# Nanobody replacements against a type I restriction enzyme R protein domain

An isoleucine lies midway along a strand of the target, with a lysine and glutamates nearby and a hydrophobic patch alongside. This was the site a nanobody was modelled against, on a type I restriction enzyme R protein N-terminal domain-containing protein from Thermodesulfobacteriales. Nothing was measured in the laboratory: every structure and binding outcome was a computational prediction.

Target sequence: MELREFFLARGFPEDTLKEPPEVLLNLGLSPQRVRAAFVVVSEGRPLMVADYAPGAVRSRLRALLAYARLAFPRTPPPLVLQTNGREFVLAEVTSGKEIAFGGPEVLPSFEELKARPSPPPVERRRIPVEERVLFIHSTGG

Starting nanobody: DVQLVESGGGLVQPGGSLRLSCAASESIFRKYSMAWYRQGPGEQRELVAVIYLDGDTDYADSVKGRFTISRDNAKNMVYLLMSNLRPEDTAVYYCNRYFFSPWGQGTQVTVSS

Here is the predicted structure of the unmutated complex.
Amino acid sequence: MELREFFLARGFPEDTLKEPPEVLLNLGLSPQRVRAAFVVVSEGRPLMVADYAPGAVRSRLRALLAYARLAFPRTPPPLVLQTNGREFVLAEVTSGKEIAFGGPEVLPSFEELKARPSPPPVERRRIPVEERVLFIHSTGG
Amino acid sequence: DVQLVESGGGLVQPGGSLRLSCAASESIFRKYSMAWYRQGPGEQRELVAVIYLDGDTDYADSVKGRFTISRDNAKNMVYLLMSNLRPEDTAVYYCNRYFFSPWGQGTQVTVSS
């Protein structure tokens, strides 16, 4: 599945579909570099981090939440989207809760996404927890 | 397309109770967290309560302990039980999929002596 083309077809402005930053993890013997598929950014505000991978979408969601929090600790996006091309799960970054699960219709419109309140900055004490979660998933266990 | 119809509003005295209902045009409640919002005169729409896919709930501080959100997925219904109502609860109340469009017409709640 081409996630970028999917977002474009749903009316997202091309200039909002940005290259995701790398997150550097320095917890093991060597640095790990992690990134999602892309990020939606409007007027300097991250709105969503999205990722595509085959397999169970729910098993990957915690890692995507951790990535979003680490990539944008001062201005986290309100939502993340995980998909395998058939199943789509949408989750709220602040709470970590799933808020929608289904097919492609789960993607909110650009205007719906833009209207969502910005989360507060990630608390500094949470950063090591998110790093450990992402590290575990990036190393296969 | 999803249509949401709110009902159960009305005029009530301070300290009173109302139960709001929300019906959907199709079976969507298994797919979405659902929420109640309200909008007072001249104010922006604010989140009042949410019920997540896993059944957990959360509430605005101003209504905690007084309002209860619930849902019945078999009947495609979401409810807001409002107790110990106050004049500042006066608003149009809207049900929606959490942060999705479209919005319904809402149901007016007026708390006045």
């Amino acid at each position: 599945m081409e996630l970028r083309e999917f977002f474009l077809a749903r009316g997202f402005p091309e200039d909002t579909l940005k290259e995701p930053p790398e997150v550097l993890l320095n917890l093991g013997l060597s640095p790990q570099r992690v990134r999602a598929a892309f990020v939606v950014v409007s007027e300097g505000r991250p709105l969503m981090v999205a990722d595509y991978a085959p397999g169970a979408v729910r098993s990957r969601l915690r890692a995507l939440l951790a990535y979003a929090r680490l990539a944008f600790p001062r201005t986290p996006p309100p939502l993340v989207l995980q998909t395998n091309g058939r199943e789509f799960v949408l989750a709220e970054v602040t709470s970590g809760k799933e808020i929608a699960f289904g097919g492609p219709e789960v993607l909110p419109s650009f205007e719906e996404l833009k209207a969502r309140p910005s989360p507060p900055p990630v608390e500094r004490r949470r950063i090591p927890v998110e790093e450990r979660v992402l590290f575990i998933h990036s190393t296969g266990g | 397309d999803v249509q949401l119809v709110e009902s159960g509003g009305g005029l009530v005295q301070p300290g009173g109770s109302l139960r709001l209902s929300c019906a959907a045009s199709e079976s969507i409640f298994r797919k979405y967290s659902m929420a109640w919002y309200r909008q007072g005169p001249g104010e922006q729409r604010e989140l009042v309560a949410v019920i997540y896919l896993d059944g957990d709930t959360d509430y605005a501080d101003s209504v905690k302990g007084r309002f209860t959100i619930s849902r019945d997925n078999a009947k495609n219904m979401v409810y807001l039980l409002m107790s110990n109502l106050r004049p500042e609860d006066t608003a149009v109340y809207y049900c929606n999929r959490y942060f999705f469009s479209p919005w319904g017409q809402g149901t007016q709640v007026t708390v006045s002596s």

Numbering runs sequentially along each chain and follows no antibody scheme. At the start, the binder's CDR1 paired its backbone with that strand at I99 and F101, and CDR2 gathered around the target's K97. CDR3 reached the target's E92, E112 and the patch formed by L90, V106 and P108. Each candidate was made from the incumbent, the best design so far, and compared with it.

## F100I

The sequence containing F100I was predicted to bind more loosely and was dropped. In CDR3, the phenylalanine had covered the target's L90, V106 and P108, whereas isoleucine touched only E112. A shorter, branched side chain probably could not reach the patch.

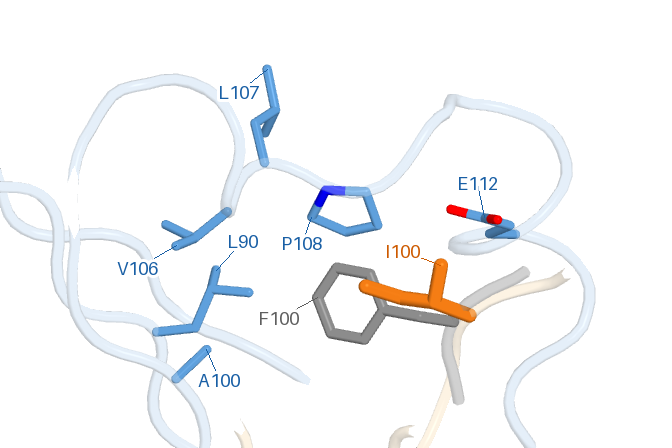
F100I near the target's L90, V106, P108 and E112, with the old side chain gray, the new one orange and target residues blue. The close-ups each come from a single predicted structure, whose polar contacts are dashed; the discussion ignores those that don't recur across predictions.

## S101N

For the S101N variant, the modelled interface bound no differently, so the incumbent stayed. This CDR3 position kept its backbone hydrogen bond to the target's E112 but lost the one from the serine hydroxyl, which apparently contributed little.

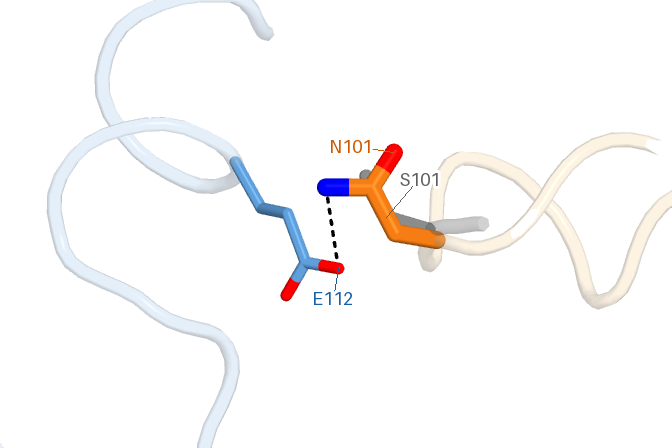
S101N beside the target's E112.

## Y32N, D54G and F99I

With the incumbent as the baseline, Y32N, D54G and F99I sharply lowered predicted affinity and were discarded. In CDR1, asparagine only grazed the target's A100, where tyrosine had rested. In CDR2, glycine gave up the salt bridge to the target's K97. In CDR3, isoleucine traded the target's R116 for L90, I99 and P108. The damage could not be assigned to any one replacement.

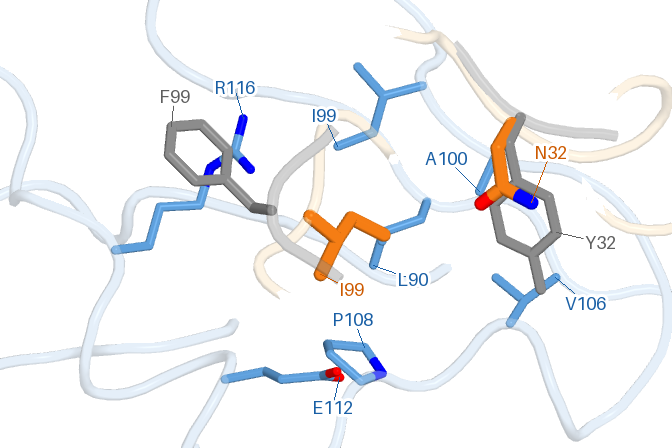
F99I and Y32N among the target's L90, I99, A100, P108 and R116.

## S33A, L53G and Y98D

The candidate with S33A, L53G and Y98D behaved as a severely compromised binder in the calculation and was rejected. It could not be placed reliably on the target. All three original residues had touched the target's I99, with serine also hydrogen bonding to the strand and tyrosine to E92. Trimming them together probably stripped the middle of the interface, and the aspartate may have been repelled by E92.

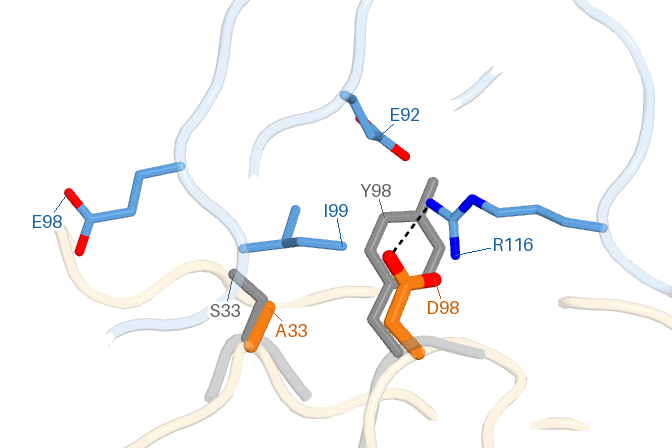
Y98D and S33A with the target's E92, E98, I99 and R116.

## S101G

The S101G variant was predicted to bind better and became the incumbent. Glycine kept only the backbone hydrogen bond to the target's E112, again suggesting that the hydroxyl was dispensable. The contacts did not explain the gain, though glycine may have let CDR3 adopt a more comfortable backbone conformation.

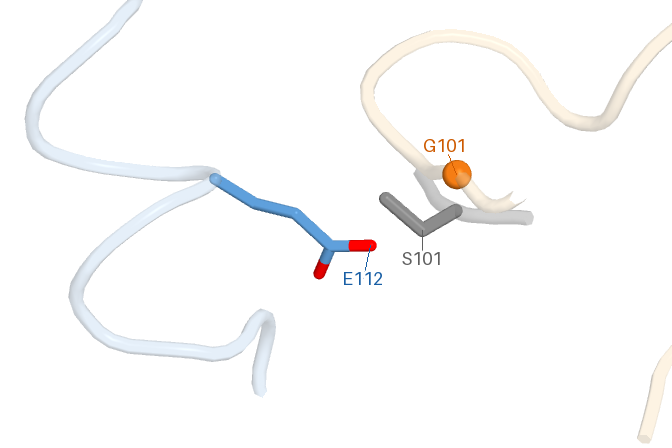
S101G next to the target's E112.

## S33T, Y52R and G101Y

The sequence containing S33T, Y52R and G101Y bound more loosely in the model and was not kept. Threonine preserved the backbone pairing with the target's I99. Arginine lost the tyrosine's hydrogen bond to the target's E92 and brought a positive charge close to K97, which also lost its salt bridge with the binder's D54. The new tyrosine at 101 merely brushed the target's A115. Charge repulsion was a plausible cause, but was not isolated.

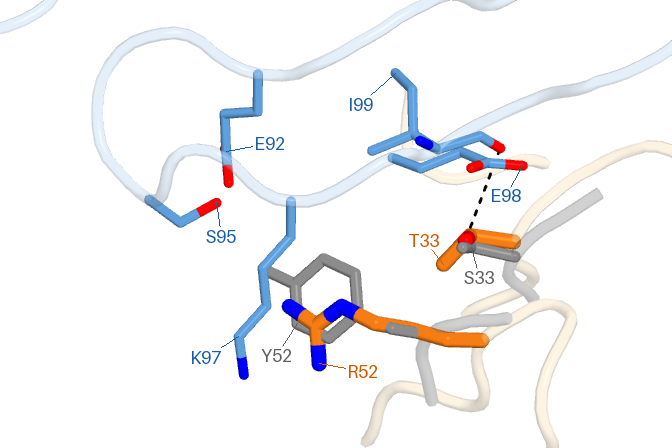
Y52R and S33T near the target's E92, K97, E98 and I99.

## K31S, D54F and D56S

With K31S, D54F and D56S, the predicted interface bound far worse, and the incumbent stood. Serine at 31 kept the backbone bond to the target's F101 but lost the salt bridge to E105. In CDR2, both salt bridges to the target's K97 vanished, and the phenylalanine leaned on E98 instead. Losing charge pairing on both flanks probably hurt.

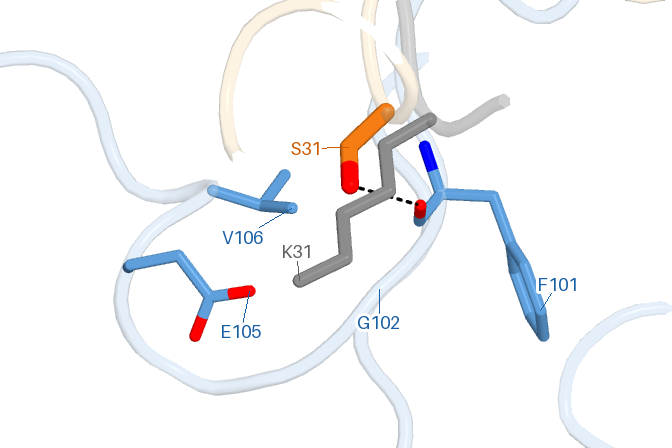
K31S with the target's F101, E105 and V106.

## F100V

Against the incumbent, F100V lowered computed affinity and was set aside. Like isoleucine, valine kept contact with the target's E112 but left L90, V106 and P108. Hydrophobicity alone seemed insufficient without the reach and flat face of a ring.

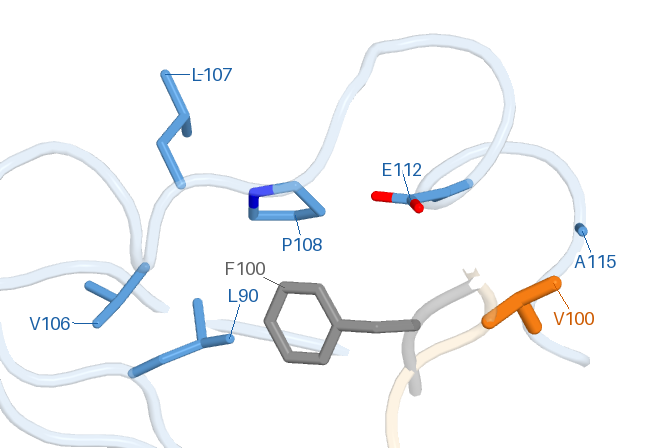
F100V by the target's L90, V106, P108 and E112.

## S33N, Y52R and G101R

The candidate with S33N, Y52R and G101R behaved as a much weaker binder in the prediction and was discarded. No trustworthy pose emerged, so its contacts were unknown. The original residues had held the target's I99, E92 and E112. Crowding at the strand or arginine near the target's K97 could have been responsible.

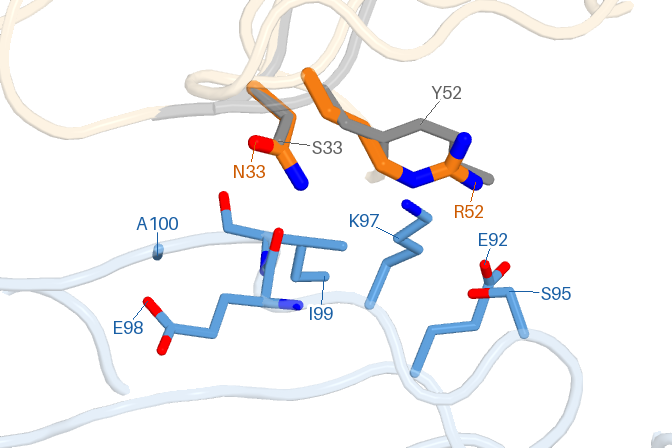
Y52R and S33N laid onto the earlier design's pose, near the target's E92, K97 and I99.

## K31R

The K31R variant was expected to bind about as well, leaving the incumbent in place. Arginine retained the backbone bond to the target's F101 and the salt bridge to E105, and added some contact with F101. Either positive side chain seemed to serve.

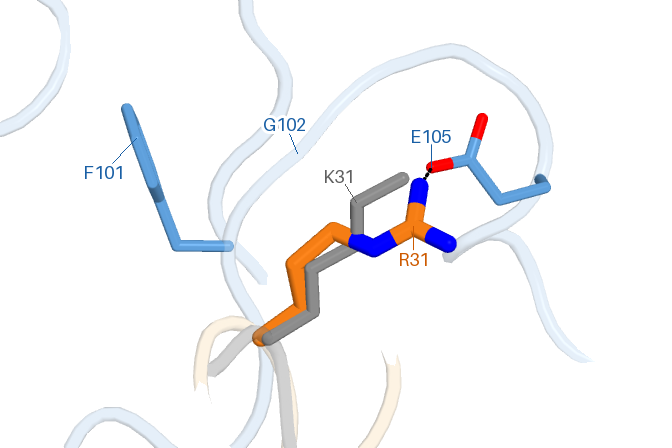
K31R beside the target's F101 and E105.

## Y52D

The sequence containing Y52D was predicted to bind far more loosely and was rejected. The tyrosine had lain against the target's K97 and I99 while hydrogen bonding to E92. Aspartate made no lasting contact, the pose shifted, and the binder's D54 and D56 both lost their salt bridges to K97. The ring apparently helped seat CDR2, which a short acid could not do despite the nearby lysine.

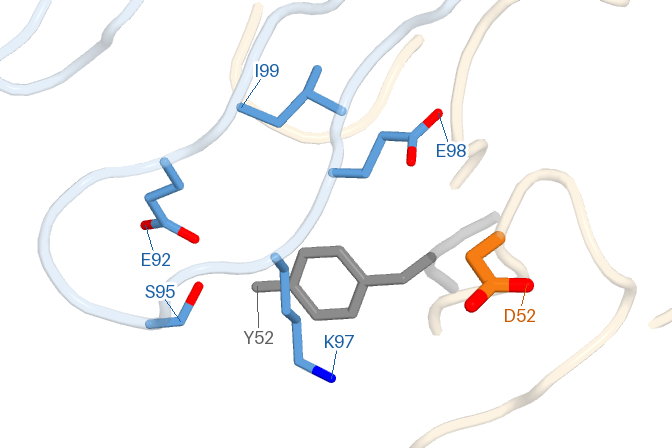
Y52D with the target's E92, K97 and I99.

## Y98W

For the Y98W variant, the computed interface bound much worse, so tyrosine stayed. Tryptophan still touched the target's E92 and I99 but made no hydrogen bond to E92. The binder's Y52 also lost its hold on both residues. The bulkier ring probably disturbed an arrangement in which both tyrosine hydroxyls met the same glutamate.

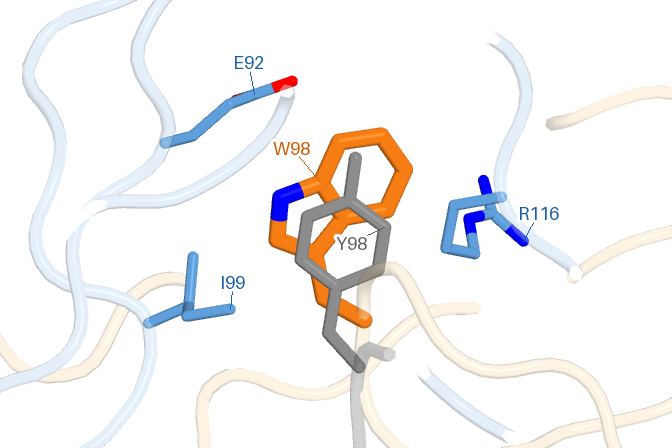
Y98W against the target's E92, I99 and R116.

## D54S, F99Y and F100Y

Together, D54S, F99Y and F100Y raised predicted affinity, and this candidate became the incumbent. Serine gave up a salt bridge to the target's K97, leaving that pairing to the binder's D56. Tyrosine at 99 kept the phenylalanine's contacts with the target's L79, I99 and R116 and added a hydrogen bond to E92. Tyrosine at 100 still covered the hydrophobic patch and bonded to the backbone of the target's V106. Adding hydroxyls while keeping the rings was a likely benefit, although no replacement was tested alone.

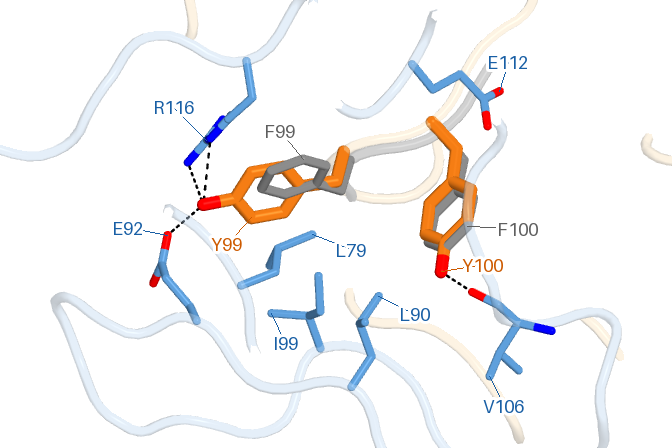
F99Y and F100Y among the target's L79, L90, E92, I99, V106 and R116.

## K31R on the new incumbent

Here K31R behaved as an equivalent binder in the model and was not carried forward. Arginine again reproduced the lysine's backbone bond to the target's F101 and its salt bridge to E105.

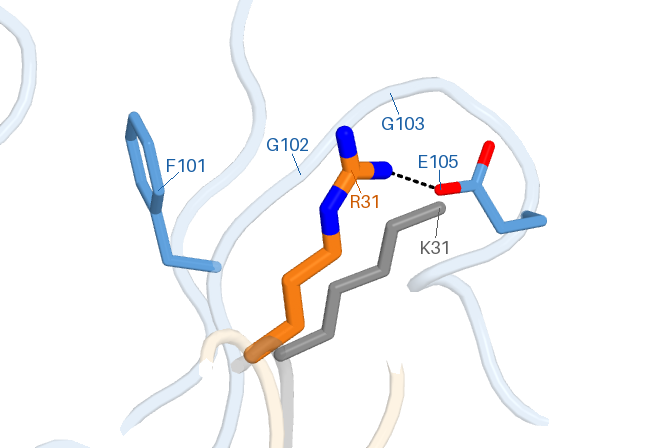
K31R near the target's F101, G102 and E105.

## Y32R

The Y32R variant was predicted to bind better and became the incumbent. The tyrosine had rested on the target's A100 and V106. Arginine kept the A100 contact, hydrogen bonded to the backbone of F101 and took over the E105 salt bridge from the binder's K31. Its long stem and charged tip seemed to suit a nonpolar surface ending in an acid. CDR3 changed too: the binder's R97 gained a salt bridge to the target's E112, while the binder's Y99 let go of L79 and E92.

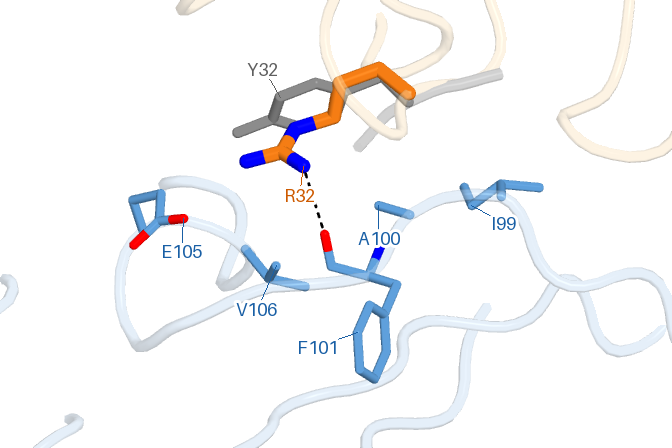
Y32R with the target's A100, F101, E105 and V106.

## S33R

The sequence containing S33R bound far more loosely in the prediction and was dropped. The model found no dependable placement for it. Serine had sat tight against the target's I99, bonding to its backbone, and there was probably no room for arginine.

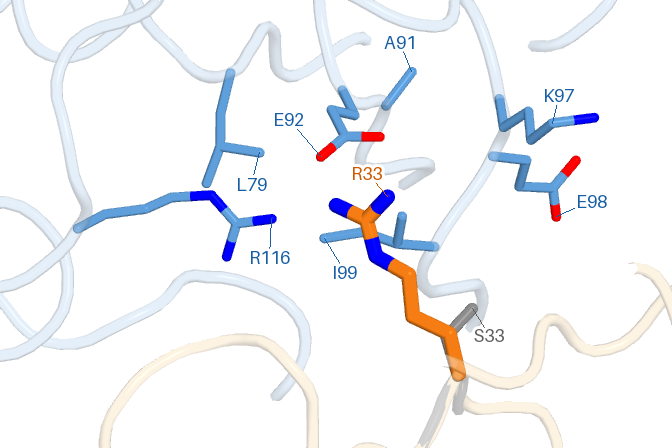
S33R laid onto the earlier design's pose, near the target's E92, E98 and I99.

## What this target wants from a binder

The best design carried Y32R, D54S, F99Y, F100Y and S101G. It had a confidently modelled interface and was predicted to bind far better than the start.

Final nanobody: DVQLVESGGGLVQPGGSLRLSCAASESIFRKRSMAWYRQGPGEQRELVAVIYLSGDTDYADSVKGRFTISRDNAKNMVYLLMSNLRPEDTAVYYCNRYYYGPWGQGTQVTVSS

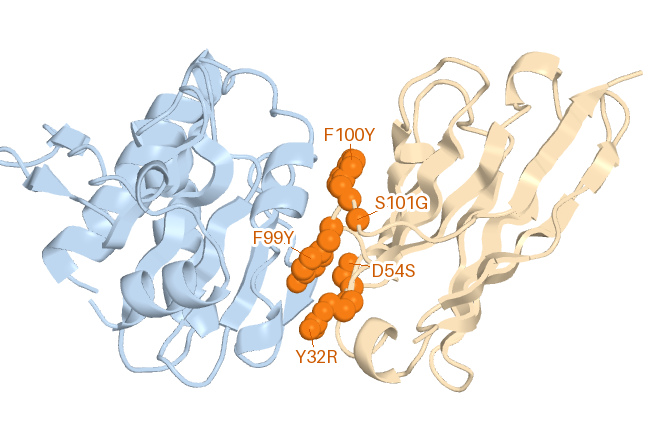
The final complex, with the target pale blue, the binder pale orange and side chains that differ from the start as orange spheres.

The predictions favored a CDR1 paired with the target's I99 and F101, with a small serine at binder position 33 and arginine at 32 reaching the target's E105. Position 31 accepted lysine or arginine. Tyrosines at binder positions 52 and 98 held the target's E92 and I99, with the binder's L53 also lying against the strand. The binder's D56 paired with the target's K97, while the acid at 54 could be given up.

In CDR3, the predictions favored aromatic rings at 99 and 100, followed by glycine. Their roles shifted in the final model: the binder's Y99 covered the target's L90, V106 and P108, and its Y100 lay against A115, R116 and P117.

The predictions disfavored isoleucine or valine at binder position 100, aspartate at 52, tryptophan at 98 and arginine at 33. Arginine at 52 and the removal of both CDR2 acids also looked unfavorable, though these were seen only alongside other replacements.